Biochemist: The target is a MoaD/ThiS family protein from Caldinitratiruptor microaerophilus.

Target sequence: MVIRLHGDLARAAGEHTARLSLESPLTVREVVTVLRGLYPGLGVGLDGRAGRVVVLRNRLPCLLDDPVTDGDLLDLIPEEP

Starting minibinder sequence: SEEVFIVPSDHPNFEEIMRVFREALRRKGKPPILRLKKKGEYIYIFYDDLPEEFREALDELISQ

Structural biologist: All structures and effects on binding here are computed, not measured.

Biochemist: What does R22G, in the binder's first helix, do?

Structural biologist: It is predicted to bind better and becomes the current lead. Binder Arg22 lies against target Leu38 and hydrogen-bonds to its backbone, whereas glycine hardly reaches it. Binder Arg26 takes over that bond, so removing one long side chain may make room for a better-placed one. Binder Ile43 also shifts from target Leu26 to Glu30.

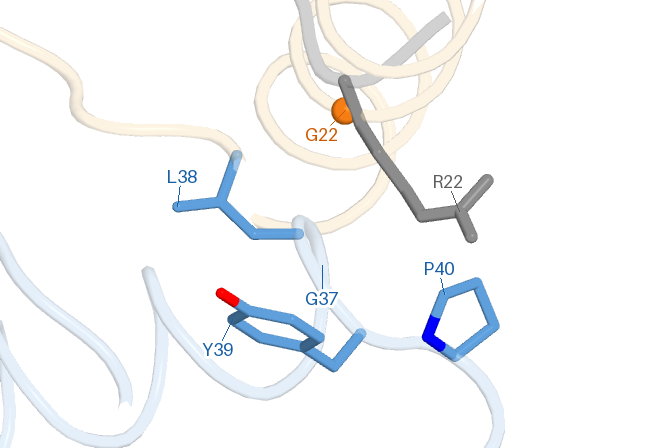
R22G beside target Gly37, Leu38, Tyr39 and Pro40, with the old side chain gray, the new one orange and target residues blue. The close-ups each come from a single predicted structure, whose polar contacts are dashed; some don't hold up in repeat predictions, and the text doesn't count them.

Biochemist: What about adding S9A+F14M?

Structural biologist: The pair gives a predicted gain and is carried forward. Binder loop residue 9 only grazes target Glu30, as serine or alanine. In the first helix, Phe14 touches target Thr33 and Val34, while Met14 keeps only Thr33. These contacts don't explain the gain, and neither substitution can be credited alone.

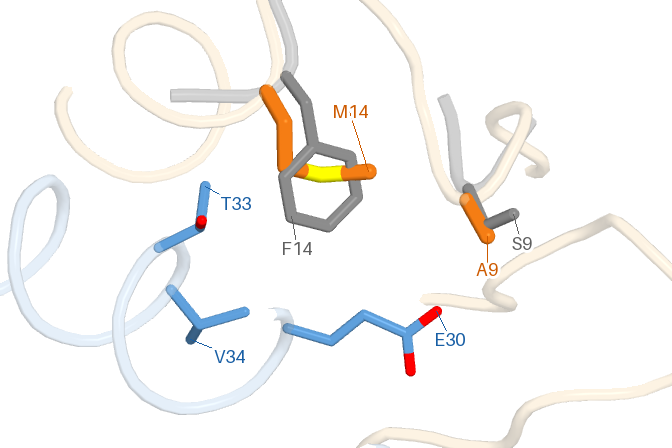
S9A+F14M with target Glu30, Thr33 and Val34.

Biochemist: How does L34Y+L36A fare, in the binder's second strand?

Structural biologist: It is predicted to bind far worse. The strand keeps its backbone hydrogen bonds to target Ser21 and Glu23, and the tyrosine reaches target Leu20 and Val34 as well as Leu38. Alanine, however, loses the leucine's contacts with target Leu22 and Val34. A hydrophobic gap, an awkward ring or both could be responsible.

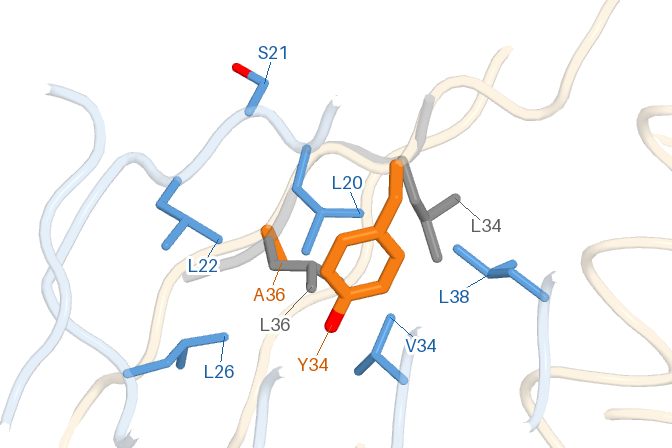
L34Y+L36A among target Leu20, Leu22, Val34 and Leu38.

Biochemist: And E15K+M18Y, in the first helix?

Structural biologist: Predicted binding is about the same, so the current lead stays. Binder Glu15 forms a salt bridge with target Arg36, and lysine puts a like charge there instead. Tyrosine keeps the methionine's contacts with target Val34 and Gly37, trading Leu38 for Thr33. Either the salt bridge matters little or the tyrosine offsets its loss.

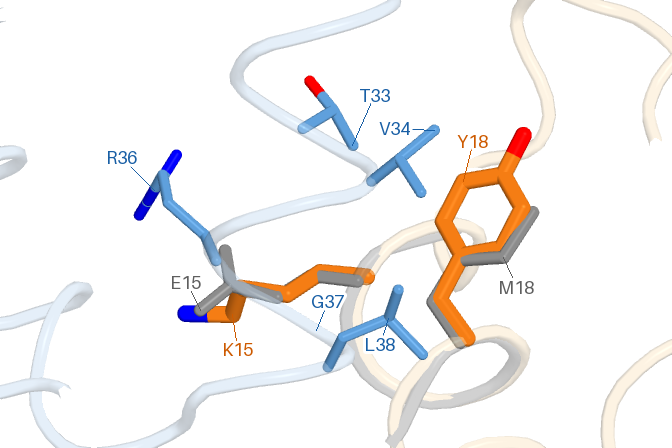
E15K+M18Y with target Thr33, Val34, Arg36, Gly37 and Leu38.

Biochemist: What happens with E15Q+R26A?

Structural biologist: That variant is predicted to destabilize the complex. Glutamine replaces the salt bridge to target Arg36 with a hydrogen bond, and alanine cannot make the arginine's bond to the backbone of target Leu38. Binder Arg19 also loses touch with target Pro40. The helix may be less firmly held at either substituted position.

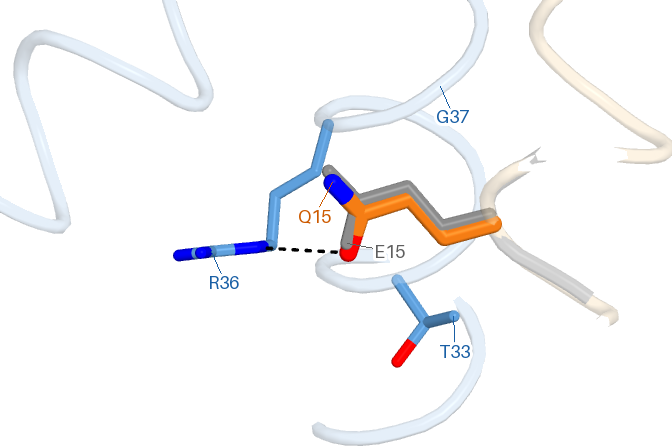
E15Q near target Thr33, Arg36 and Gly37.

Biochemist: Back on the second strand, what does R35M+K38S do?

Structural biologist: It brings a large predicted loss. Binder Arg35 pairs with target Glu23, and binder Lys38 with target Glu30. Methionine still rests against target Ser21 and Glu23, and serine keeps the backbone bond to target Ser24 and the contact with Leu26, but neither forms a salt bridge. Positive charge probably suits this acidic patch.

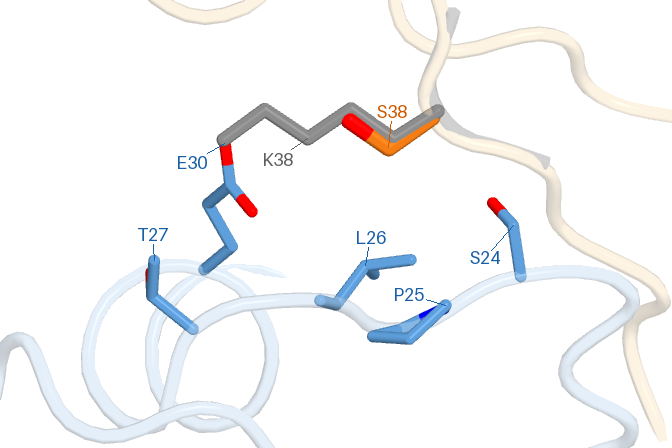
K38S beside target Ser24, Leu26 and Glu30.

Biochemist: How about I33V+K38L?

Structural biologist: It is predicted to bind worse. In the binder loop before that strand, valine touches target Arg19 and Leu20 just as isoleucine does. The new leucine keeps the lysine's contacts with target Ser24 and Leu26 but loses Glu30. The missing salt bridge is a plausible cause, though the smaller valine may contribute.

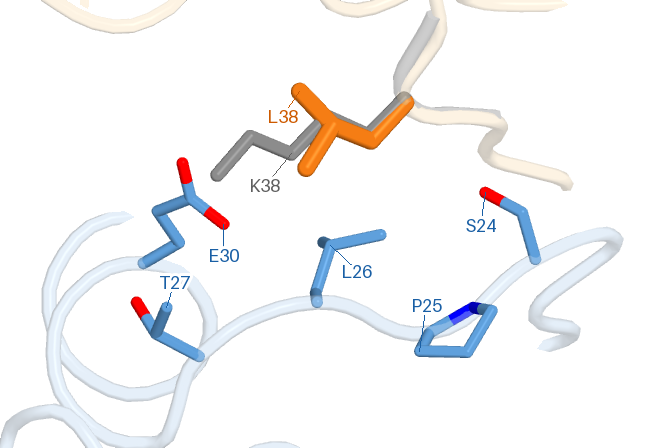
K38L beside target Ser24, Leu26 and Glu30.

Biochemist: And E15Q+I33L?

Structural biologist: The result is a predicted loss. Glutamine again makes a neutral hydrogen bond to target Arg36, and leucine preserves the loop's contacts with target Arg19 and Leu20. Binder Arg35 sits less closely against target Glu23. Both variants containing E15Q lose ground, but the tolerated lysine variant argues against blaming charge alone.

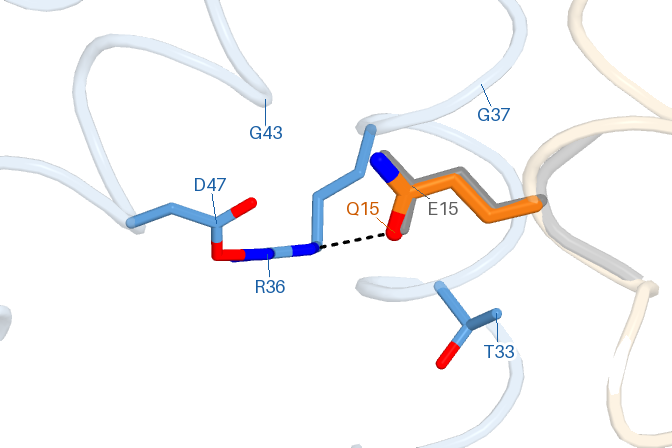
E15Q with target Thr33, Arg36, Gly37, Gly43 and Asp47.

Biochemist: What comes of R26Y+L34F?

Structural biologist: It is predicted to destabilize the complex greatly. Tyrosine gives up the arginine's bond to the backbone of target Leu38 and finds no lasting partner. Phenylalanine retains the leucine's contacts with target Ser21 and Leu38, but binder Pro32, Ile33 and Arg35 lose packing against target Tyr39, Arg19 and Glu23, respectively. The ring may be displacing its neighbours.

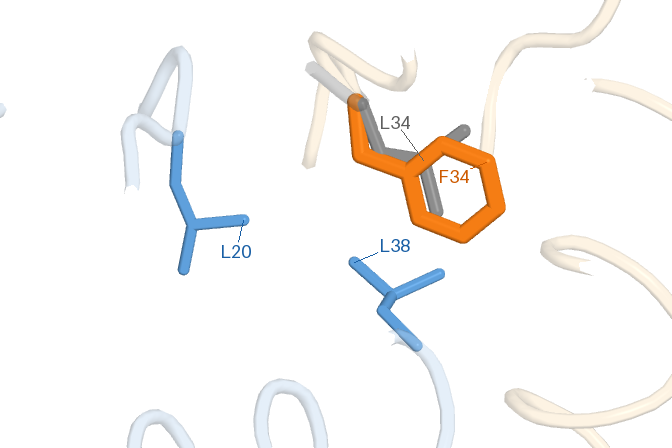
L34F with target Leu20 and Leu38.

Biochemist: What does M18L do by itself?

Structural biologist: It leaves predicted binding essentially unchanged and is not kept. Leucine still covers target Val34 and Gly37 but no longer meets Leu38, and binder Ile33 slips away from target Leu20. This helix position seems to accept different hydrophobic shapes.

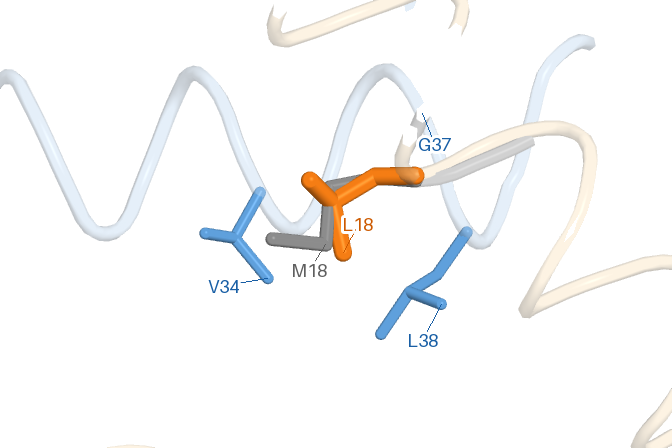
M18L facing target Val34, Gly37 and Leu38.

Biochemist: And R26Y+L36I?

Structural biologist: This variant is predicted to bind much worse. Tyrosine again forfeits the bond to target Leu38. Isoleucine maintains the strand pairing and the contact with target Val34, but misses target Leu22, perhaps because it branches closer to the backbone than leucine. The two effects cannot be separated here.

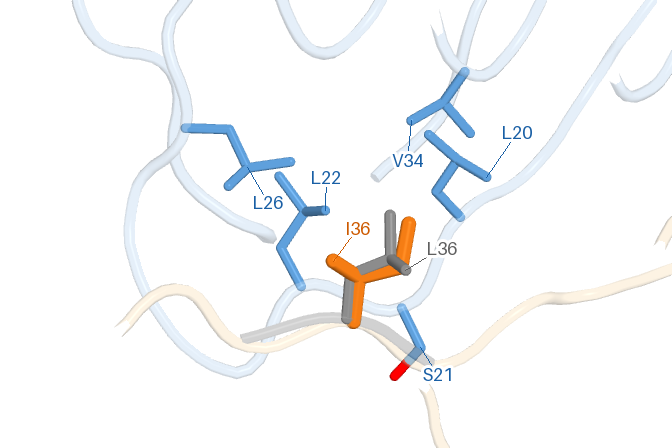
L36I among target Leu20, Leu22, Leu26 and Val34.

Biochemist: What about K37R, in the second strand?

Structural biologist: There is no appreciable predicted change, and the current lead stands. Lysine lies along target Glu23, and arginine adds a salt bridge to it. That glutamate already pairs with binder Arg35, so another positive partner may offer little.

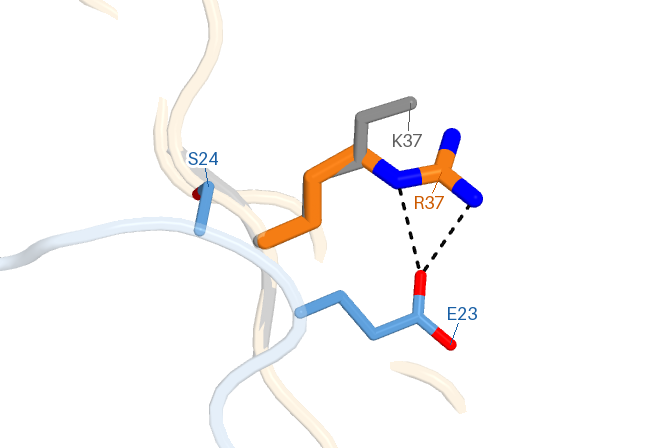
K37R near target Glu23 and Ser24.

Biochemist: How does E15L+L36N turn out?

Structural biologist: A large predicted loss follows. Binder Leu15 touches target Arg36 without the salt bridge, and binder Arg26 replaces Arg19 against target Pro40. Binder Asn36 keeps the backbone bonds but loses target Leu22 and Val34. A polar amide probably suits that greasy surface poorly, although the other substitution may share the cost.

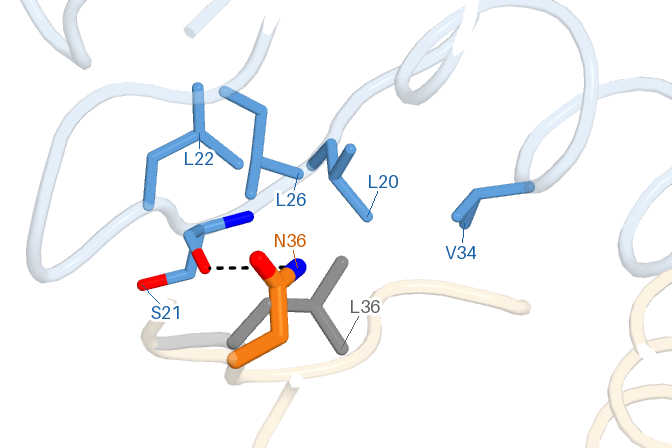
L36N among target Leu20, Leu22, Leu26 and Val34.

Biochemist: And M18N+K38Y?

Structural biologist: It is predicted to bind far worse. Its placement on the target is too uncertain to describe new contacts. The substitutions remove a methionine that covers target Val34, Gly37 and Leu38 and a lysine that pairs with target Glu30, so the helix and strand may both lose support.

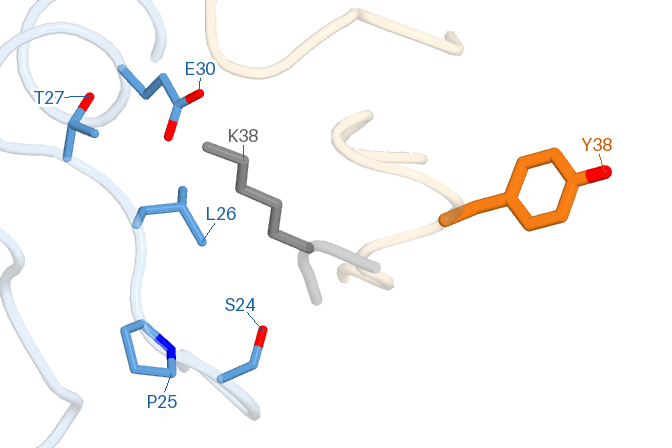
K38Y, with the variant laid onto the earlier design's pose, near target Ser24, Leu26 and Glu30.

Biochemist: What does M18V+L58V do?

Structural biologist: It is predicted to stabilize the complex, and both substitutions join the current lead. Binder Val18 meets target Val34, Gly37 and Leu38, as methionine does. Position 58, in the binder's second helix, has no persistent contact with the target before or after. A compact valine might cover the patch with less flexibility to lose, but the contacts don't show which substitution helps.

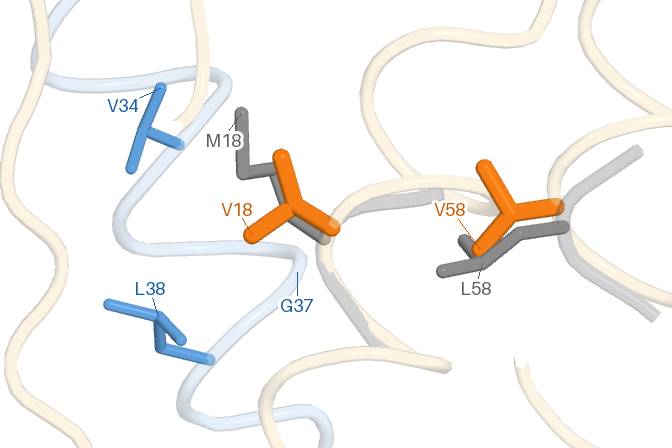
M18V+L58V with target Val34, Gly37 and Leu38.

Biochemist: From there, what about P32Y+L34Y?

Structural biologist: The predicted loss is large. Binder Pro32 nestles against target Leu38 and Tyr39, whereas tyrosine in that loop makes no stable contact. Binder Tyr34 keeps target Ser21 and Leu38 and adds Leu20. The proline may be shaping the loop, and the larger ring at 34 may fit badly despite its added contact.

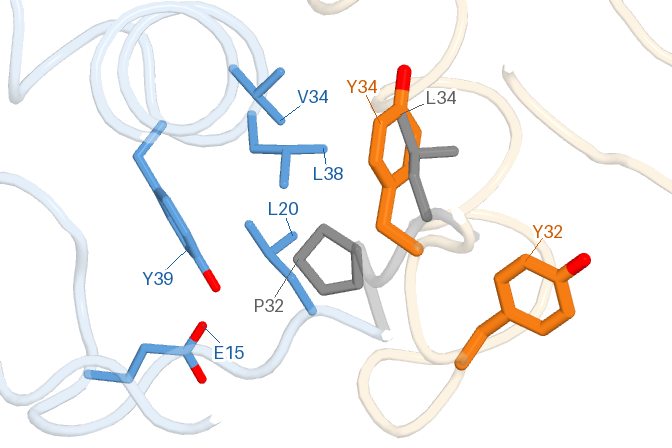
P32Y+L34Y with target Leu20, Val34, Leu38 and Tyr39.

Biochemist: And R35K?

Structural biologist: Predicted binding holds about level, so the arginine stays. Lysine still lies against target Ser21 and Glu23 but lacks the salt bridge, while binder Leu36 picks up target Leu26. That bridge appears dispensable, at least when the positive charge remains.

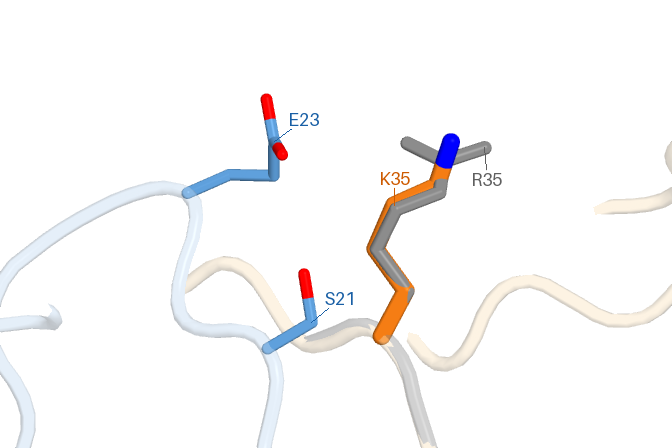
R35K beside target Ser21 and Glu23.

Biochemist: What does L34F do alone?

Structural biologist: It is predicted to bind worse. Phenylalanine keeps the backbone pairing with target Ser21 and touches target Val34 in addition to Leu38. However, binder Pro32 loses target Leu38, and binder Ile33 loses target Leu20. With the substitution isolated, there is better reason to infer that an aromatic ring here crowds the adjoining loop off the target.

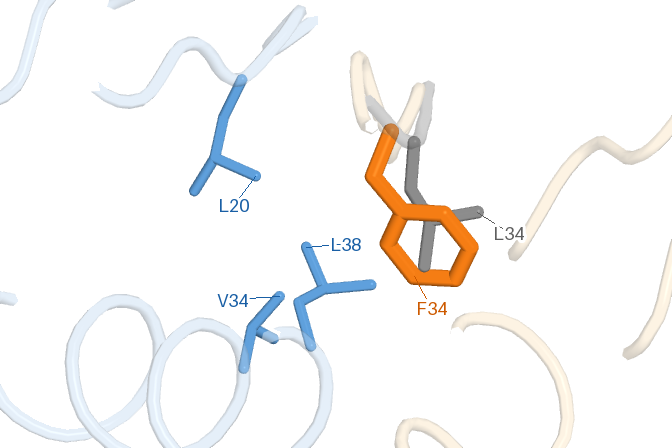
L34F among target Leu20, Val34 and Leu38.

Biochemist: How about L34K+F46W?

Structural biologist: The pair is predicted to destabilize the complex severely. Lysine loses the leucine's contact with target Leu38 and its backbone pairing with target Ser21. Binder Pro32 leaves target Leu38 and Tyr39, and binder Arg26 trades its hydrogen bond for contact with target Pro40. Residue 46, in the binder's third strand, only brushes target Glu23 with either ring. A charge in a hydrophobic site seems the likelier cause, though it is not isolated.

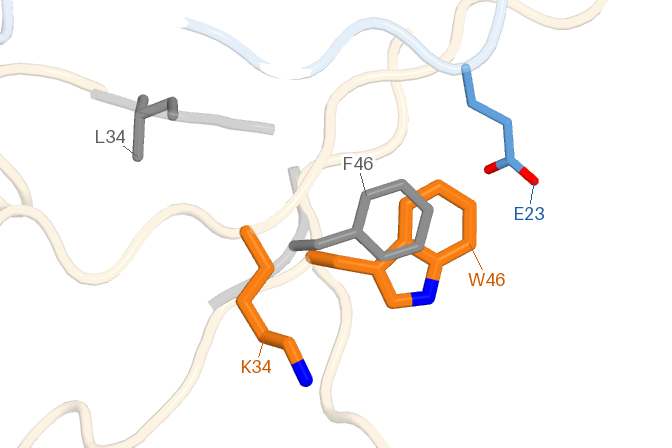
L34K+F46W with target Glu23, showing the old binder laid onto the new pose.

Biochemist: Which design is best overall?

Structural biologist: The one carrying S9A+F14M+M18V+R22G+L58V, which is predicted to bind far better than the start and has a confidently modelled interface.

Final sequence: SEEVFIVPADHPNMEEIVRVFGEALRRKGKPPILRLKKKGEYIYIFYDDLPEEFREAVDELISQ

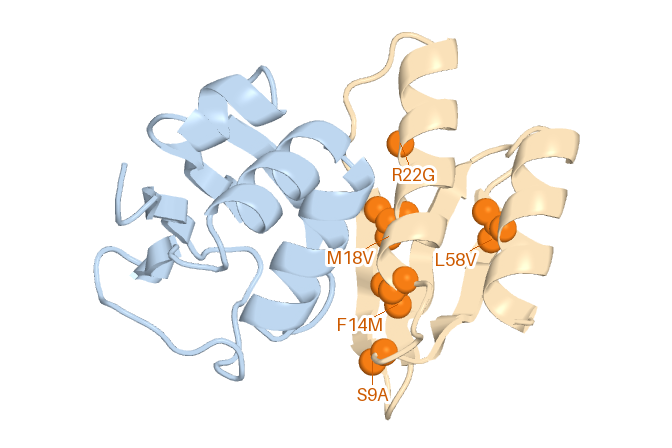
The whole final complex, with the target pale blue, the binder pale orange and side chains that differ from the start as orange spheres.

Biochemist: So what does this target want from a binder?

Structural biologist: The predictions favor a strand that pairs with the backbone of target Ser21 and Glu23 and presents leucines at binder positions 34 and 36, the first against target Leu38 and the second against target Leu22 and Val34. Binder Pro32 and Ile33 extend that nonpolar surface. At the strand's other end they favor binder Lys38 opposite target Glu30, while either lysine or arginine serves at binder positions 35 and 37.

On the binder's helix, they favor a hydrophobic residue at 18, valine in the best design, and glycine at 22 with Arg26 bonding to the backbone of target Leu38. Binder Met14 meets target Thr33, and binder Glu15 pairs with target Arg36, though the need for that charge is uncertain.

The clearest thing to avoid is an aromatic ring at binder position 34. Paired substitutions also argue against a charge there, against smaller, polar or beta-branched residues at 36, and against replacing binder Arg26, Pro32 or Lys38. An added contact or salt bridge does not by itself improve predicted binding, so check what its neighbours give up.